The target is holo-[acyl-carrier-protein] synthase from an unclassified member of the Elusimicrobiota.

Target sequence, possibly a single domain: MARFSIGTDIEEVSRIKKLIRNQRFLNRIFNDAEIHYCKSKKNSAQHFAVRFAAKEAVWKALSQRFNGKSVGHKEITVQRTLSGKPHIALSPRLKKFERFISLSLSHTRTCALAVAIYIP

Starting nanobody, numbered sequentially along the chain: QVQLVETGGGLVQPGGSLRLSCAASGFTLDDYAMGWARQVPGKGLEWVSYIGRFGGIEYQDSVKGRFTISRDNAKSTVYLQMNSLKPEDTAVYYCATAEGGGMFDLEGASWGQGTQVTVSS

Every structure and binding effect described here is computed, not measured.

Q: Can I order the binder with p.Gly101Ser and expect no loss of binding?

A: No, predicted binding drops. The binder's Gly101, in CDR3, only grazes target Arg15. The serine candidate cannot be placed reliably, so its contacts offer no explanation. The starting sequence remains the best design so far.

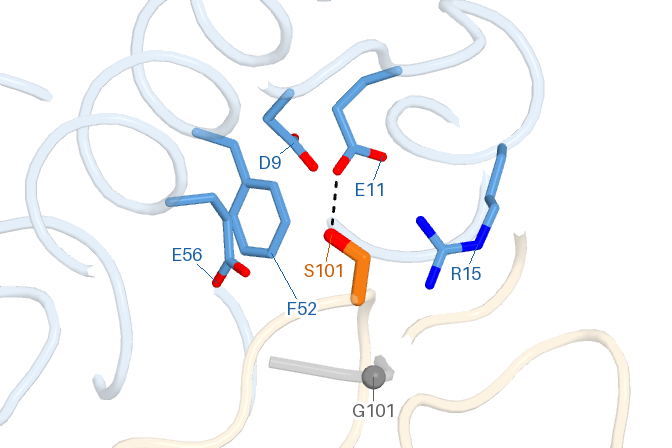
The p.Gly101Ser change near target Arg15, Phe52 and Glu56, with the old side chain gray, the new one orange and target residues blue. Here and below, any dashes link polar atoms that lie close in one sampled model; the text goes by what most predictions agree on, which may be fewer bonds.

Q: What is the predicted verdict on p.Asp31Thr, p.Arg53Asp, p.Gly100Leu and p.Phe104Trp together: tighter, looser or the same?

A: About the same, and the changes are not kept. In CDR1, binder position 31 skims target Arg15 with either residue. In CDR2, Asp53 trades arginine's salt bridge to target Glu12 for one to Arg15, but lies near the like-charged target Glu11. In CDR3, Leu100 exchanges a backbone hydrogen bond to target Arg15 for hydrophobic contact with Ile16, Leu19, Phe25 and Phe52. Trp104 occupies much the same site as phenylalanine and adds a hydrogen bond to target Glu56. Gains and losses may cancel.

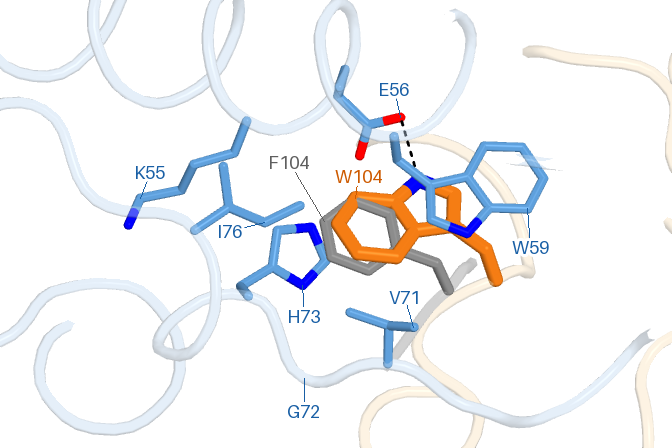
The p.Phe104Trp change among target Lys55, Glu56, Trp59, Val71 and His73.

Q: If the binder carried p.Tyr59Glu, p.Asp105Tyr, p.Glu107Trp and p.Gly108Ile, would its predicted binding get stronger?

A: No, it would weaken greatly, and the candidate is dropped. The binder's Tyr59, in CDR2, makes a backbone hydrogen bond to target Gln64. In CDR3, Asp105 forms a salt bridge with target Arg28, while Glu107 and Gly108 brush target Ser70 and Arg28 respectively. Replacing two acids with aromatic rings near an arginine could be costly, but no dependable model emerges to confirm this.

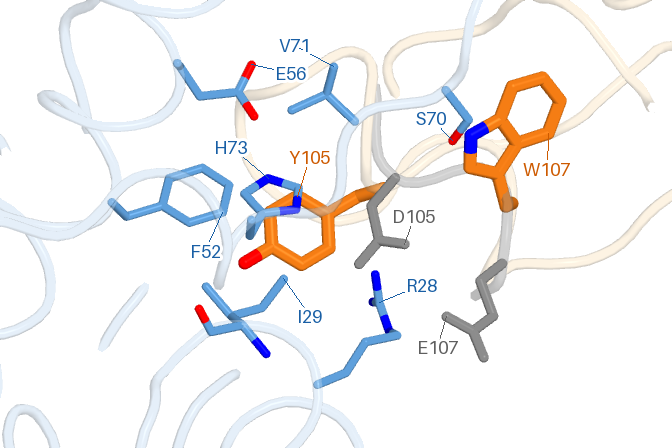
The p.Asp105Tyr and p.Glu107Trp changes, laid onto the earlier pose near target Arg28, Ser70 and His73.

Q: Is predicted binding preserved in the p.Gly102Leu candidate?

A: No, it is reduced, so the change is not kept. The binder's Gly102, in CDR3, lightly touches target Phe52, Glu56 and His73. Leucine may not fit with the loop arranged as it is here, though the candidate's position is too uncertain to tell.

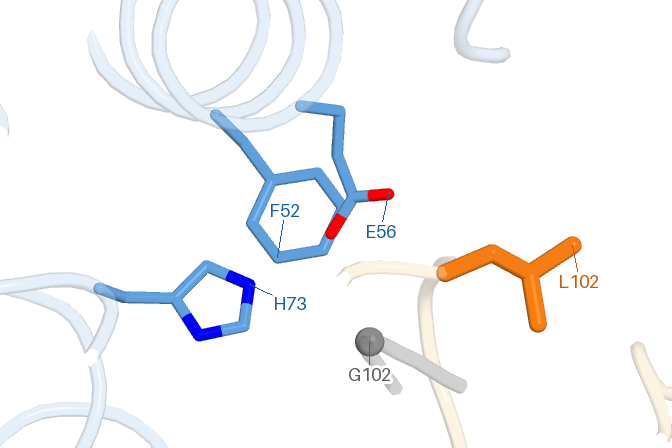
The p.Gly102Leu change beside target Phe52, Glu56 and His73.

Q: Can I order p.Glu107Asn without worrying about a predicted loss of binding?

A: No, binding is expected to fall sharply, and the starting design stays. The binder's Glu107 makes only glancing contact with target Ser70, and the candidate has no trustworthy placement. Contacts do not explain the loss, but the negative charge may matter at a distance on this arginine- and lysine-rich target.

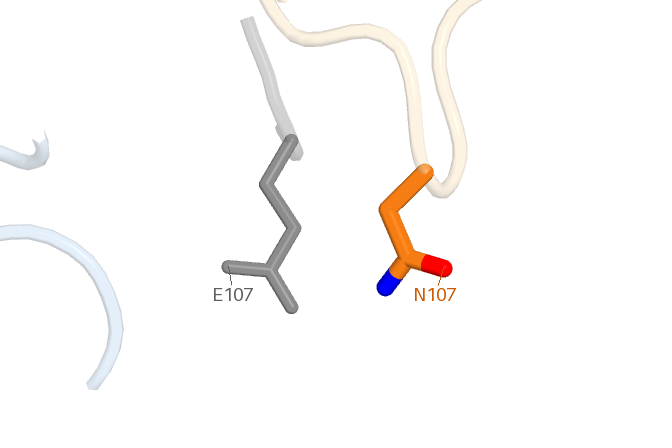
The p.Glu107Asn change laid onto the earlier pose, with no target residue close enough to draw.

Q: Is modelled binding tighter, looser or the same with p.Gly56Asp, p.Glu58Tyr, p.Gly101Ser and p.Gly102Leu?

A: Tighter, and this becomes the best design so far. In CDR2, the binder's Asp56 forms a salt bridge with target Lys60, where glycine had no steady contact. Tyr58 rests against that lysine too, giving up glutamate's contacts with target Trp59 and Ser63. In CDR3, the backbone of Ser101 hydrogen-bonds to target Glu56 and Trp59. Leu102 bonds through its backbone to target Glu56 and His73 and nestles against Trp59, Val71 and His73. Both CDR3 changes fare worse alone, so their effect seems to depend on their company.

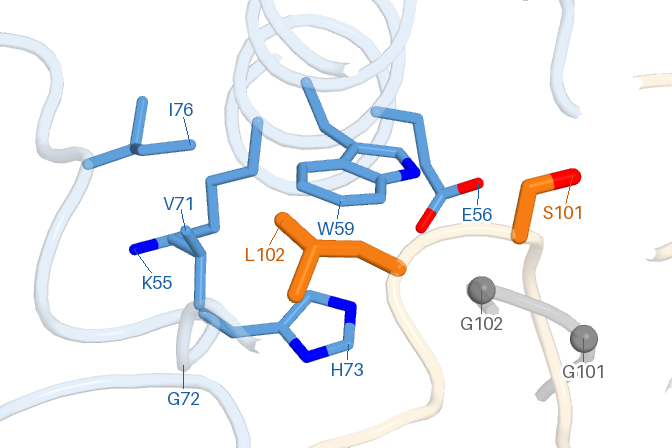
The p.Gly102Leu and p.Gly101Ser changes near target Glu56, Trp59 and His73, with the old binder laid onto the new pose.

Q: Would adding p.Tyr58Phe and p.Gly100Glu to the best design so far strengthen predicted binding?

A: No, it would weaken greatly, and neither is kept. The binder's Tyr58 lies against target Lys60, and Gly100 just reaches target Phe52 and Glu56. The candidate removes a hydroxyl and puts an acid near that glutamate. Repulsion is plausible, but without a reliable structure neither change can be singled out.

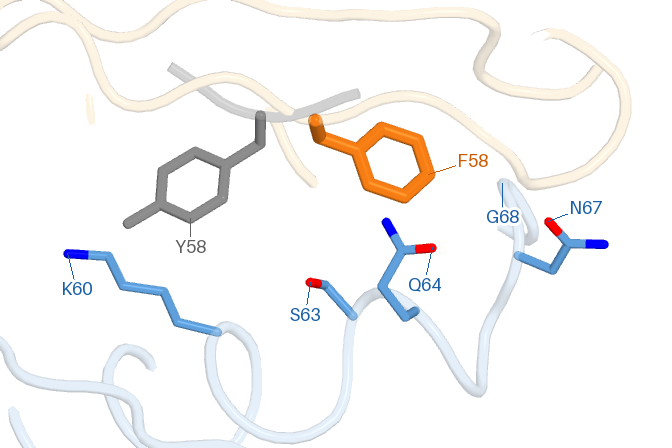
The p.Tyr58Phe change near target Lys60, Ser63 and Gln64.

Q: Is predicted binding preserved with p.Leu106Arg?

A: Preserved and improved, making this the best design so far. Neither leucine nor arginine at this CDR3 position holds a steady target contact, so the effect is presumably indirect. The binder's Ser101 gains side-chain hydrogen bonds to target Glu56 and His73, and its Lys64 gains one to target Gln64. Some contacts go, including a salt bridge from binder Glu99 to target Arg28.

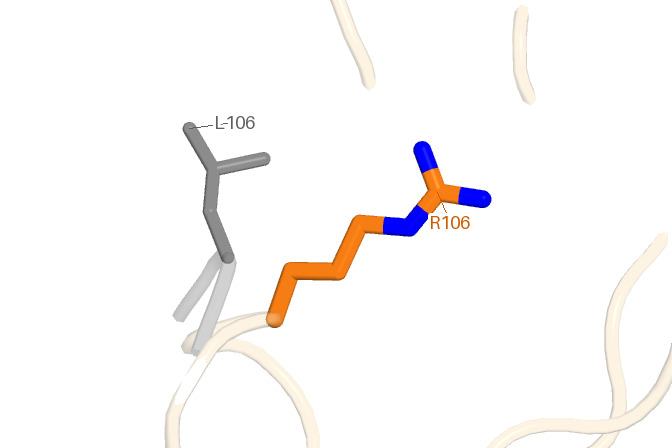
The p.Leu106Arg change, with the old binder laid onto the new pose and no target residue close enough to draw.

Q: Can I order p.Gly108Phe and expect binding to hold?

A: No, predicted binding drops steeply, and glycine stays. The binder's Gly108 grazes target Arg28, and the much larger ring only skims target Arg24 and Arg28. Meanwhile the hydrogen bonds from binder Ser101 to target His73 and from binder Lys64 to target Gln64 disappear. The loop may need glycine's small size or flexibility.

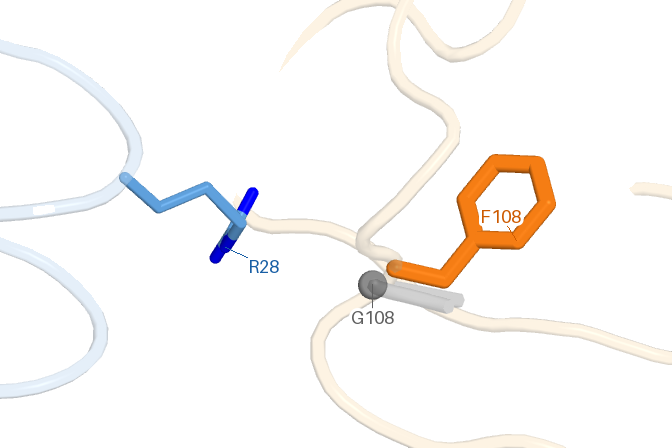
The p.Gly108Phe change beside target Arg28.

Q: What is the computed verdict on p.Ala98Gly with p.Glu107Asp: tighter, looser or the same?

A: Tighter, and both join the best design so far. Binder position 98, in CDR3, has no steady target contact before or after. Asp107 keeps the negative charge and lightly touches target Arg24 as well as Arg28. Elsewhere, binder Asp31 regains a backbone hydrogen bond to target Arg15, while binder Phe54 leaves target Ile10. These small shifts do not clearly explain the gain or assign it to either change.

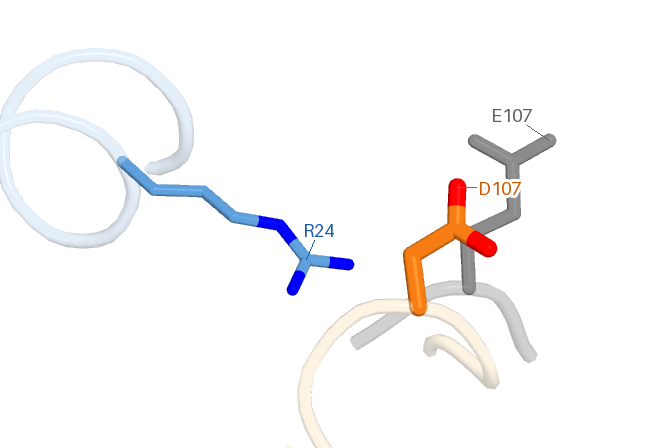
The p.Glu107Asp change beside target Arg24.

Q: If the binder carried p.Arg53Asn, would its modelled binding get stronger?

A: No, it would become much weaker, so arginine stays. The binder's Arg53 forms a salt bridge with target Glu12 and lies along Arg15 despite their like charges. Asparagine holds neither, and binder Asp31 and Tyr58 also lose contacts. Since aspartate found its own salt bridge in an earlier combination, the position may need a charged partner for one of these target residues.

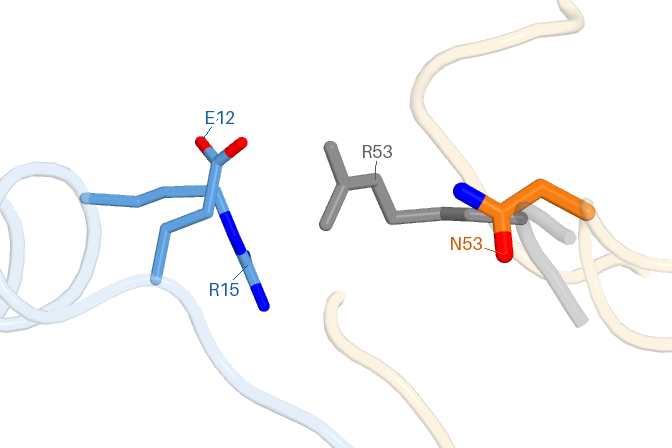
The p.Arg53Asn change near target Glu12 and Arg15.

Q: Is predicted binding preserved with p.Glu99Tyr, p.Leu102Gln, p.Asp107Val and p.Gly108Tyr?

A: No, it is reduced, and these CDR3 changes are discarded. The binder's Tyr99 touches target Arg15 and Leu19 but lacks glutamate's salt bridge to Arg15. Leu102 by now sits against target Phe25, Ile29, Phe52 and His73, a largely hydrophobic patch that polar glutamine hardly engages. Val107 loses touch with the target, while Tyr108 leans on target Arg24 and Arg28. That new contact apparently cannot offset the losses.

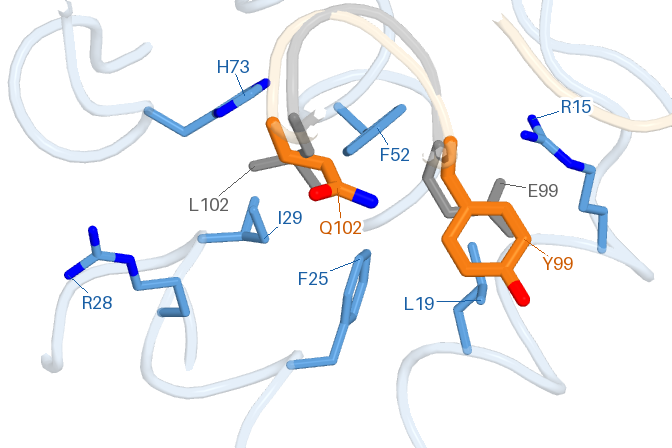
The p.Leu102Gln and p.Glu99Tyr changes among target Arg15, Leu19, Phe25, Ile29 and Phe52.

Q: Can I order p.Tyr32Gly, p.Tyr50Phe, p.Tyr58Leu and p.Tyr59Trp together with no expected loss of binding?

A: No, predicted binding falls heavily, and all four tyrosines stay. In CDR2, the binder's Tyr50 and Tyr58 both contact target Lys60. Tyr58 also meets target Gly7 and hydrogen-bonds to the backbone of Thr8 on a strand, which leucine's side chain cannot do. Binder Tyr32, in CDR1, and Tyr59 merely brush target Arg15 and Gln64 respectively. The candidate cannot be positioned reliably, leaving the cause open.

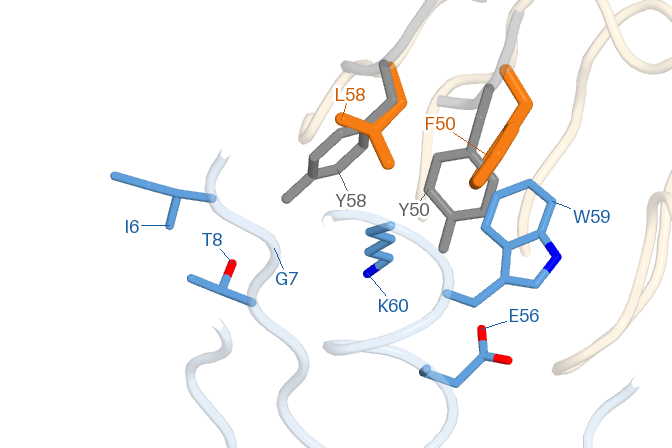
The p.Tyr58Leu and p.Tyr50Phe changes, laid onto the earlier pose near target Gly7, Thr8, Trp59 and Lys60.

Q: Is predicted binding tighter, looser or the same with p.Arg53Ile, p.Tyr58Phe, p.Ser101Gly and p.Asp105Lys?

A: Much looser, and the candidate is set aside. The binder gives up the charge that pairs with target Glu12, the hydroxyl that reaches target Thr8, and the serine side chain that bonds to target Glu56 and His73. Lys105 also puts a positive charge where aspartate paired with target Arg28. Any of these could matter, and no dependable structure distinguishes them.

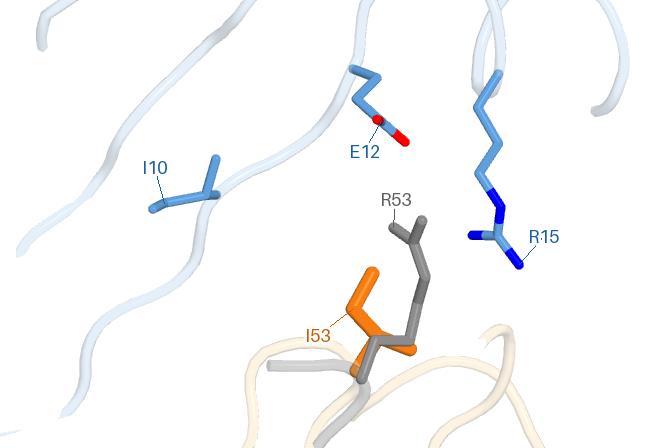
The p.Arg53Ile change, laid onto the earlier pose near target Ile10, Glu12 and Arg15.

Q: Would p.Glu99Leu, p.Ser101Gly, p.Leu102Gly and p.Ala109Val together strengthen modelled binding?

A: No, they would weaken it greatly, and none is kept. In CDR3, the binder's Leu99 contacts target Leu19, Phe25 and Phe52 but loses the salt bridge to Arg15. Gly101 still bonds to target Glu56 through its backbone but lacks serine's side-chain bonds. Gly102 vacates the hydrophobic patch, and Val109 adds only a slight touch on target Arg28. The lost side chains probably outweigh the new contacts.

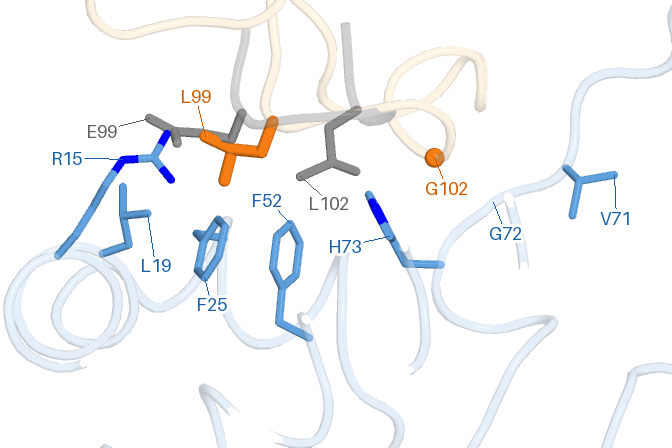
The p.Leu102Gly and p.Glu99Leu changes near target Arg15, Leu19, Phe25, Phe52 and His73.

Q: Is predicted binding preserved in the candidate with p.Leu102Arg and p.Asp107Asn?

A: No, it is reduced, so neither is carried forward. The binder's Arg102 still reaches target Phe25 and Ile29, but leaves Phe52 and His73 and brings its charge close to target Arg28. Asn107 skims target Arg24 and Arg28 as aspartate does, without the complementary charge. Both changes make the loop more positive, which likely suits this surface poorly.

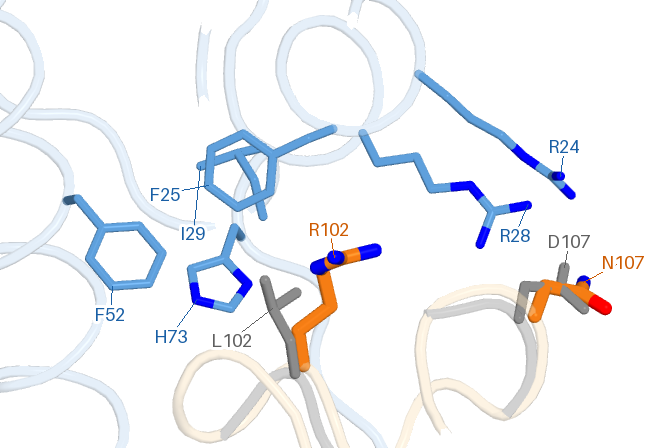
The p.Leu102Arg and p.Asp107Asn changes near target Arg24, Phe25, Arg28 and Ile29.

Q: Can I order p.Gly100Asp without worrying about a predicted loss of binding?

A: No, a large drop is expected, and glycine stays. The binder's Gly100 grazes target Glu56, with Asp9 and Glu11 nearby. The candidate's placement is uncertain, but repulsion among acids would fit the earlier combinations, in which glutamate here fares badly and leucine is tolerated.

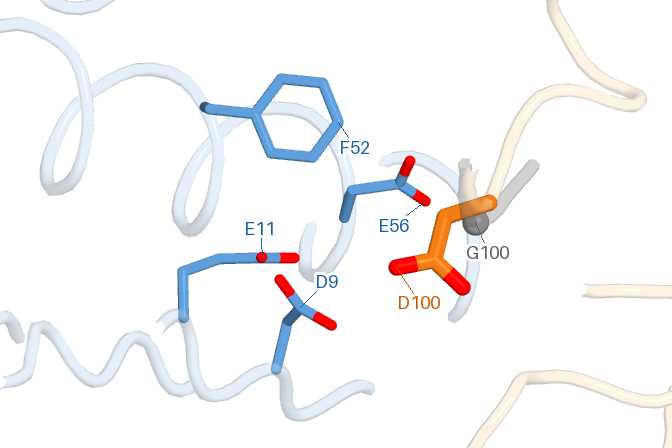
The p.Gly100Asp change near target Asp9, Glu11, Phe52 and Glu56.

The overall best design is the tenth candidate, which carries p.Gly56Asp, p.Glu58Tyr, p.Ala98Gly, p.Gly101Ser, p.Gly102Leu, p.Leu106Arg and p.Glu107Asp. It is predicted to bind far better than the start, with a confidently modelled interface.

Its sequence: QVQLVETGGGLVQPGGSLRLSCAASGFTLDDYAMGWARQVPGKGLEWVSYIGRFGDIYYQDSVKGRFTISRDNAKSTVYLQMNSLKPEDTAVYYCATGEGSLMFDRDGASWGQGTQVTVSS

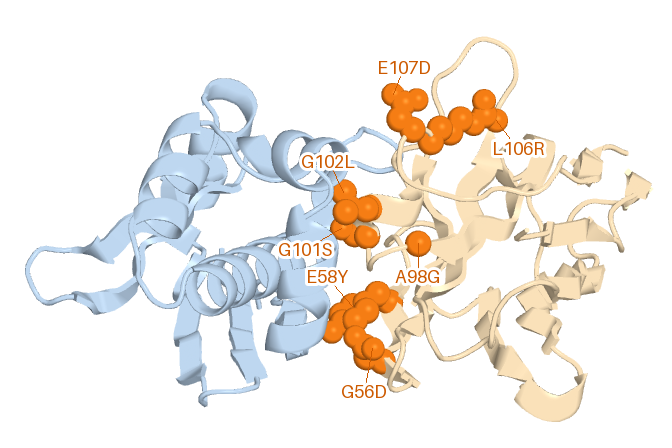
The final complex, with the target pale blue, the binder pale orange and side chains that differ from the start as orange spheres.

Q: What does this target want from a binder?

A: The predictions favor charges matched to their local partners. The binder's Arg53 pairs with target Glu12, and its acids Asp56, Asp61, Glu99 and Asp105 pair with target Lys60, Arg3, Arg15 and Arg28 respectively. An acid is also favored at binder position 107, despite little direct contact.

Alongside these charges, the models favor a hydrophobic Leu102 against target Phe25, Ile29 and Phe52, and a small hydrogen-bonding Ser101 at target Glu56 and His73, though both are adopted only together with the CDR2 changes. The binder's Tyr58 supplies a ring for target Lys60 and a hydroxyl for the Thr8 backbone, while its Trp47 and Phe104 cover target Trp59. Binder Arg106 appears to help indirectly.

The predictions argue against an acid at binder position 100, bulk at 108, and loss of charge at 53 or 107. Less certainly, since these changes come only in combinations, they also disfavor polar or positive side chains at 102 and removal of the acids at 99 and 105.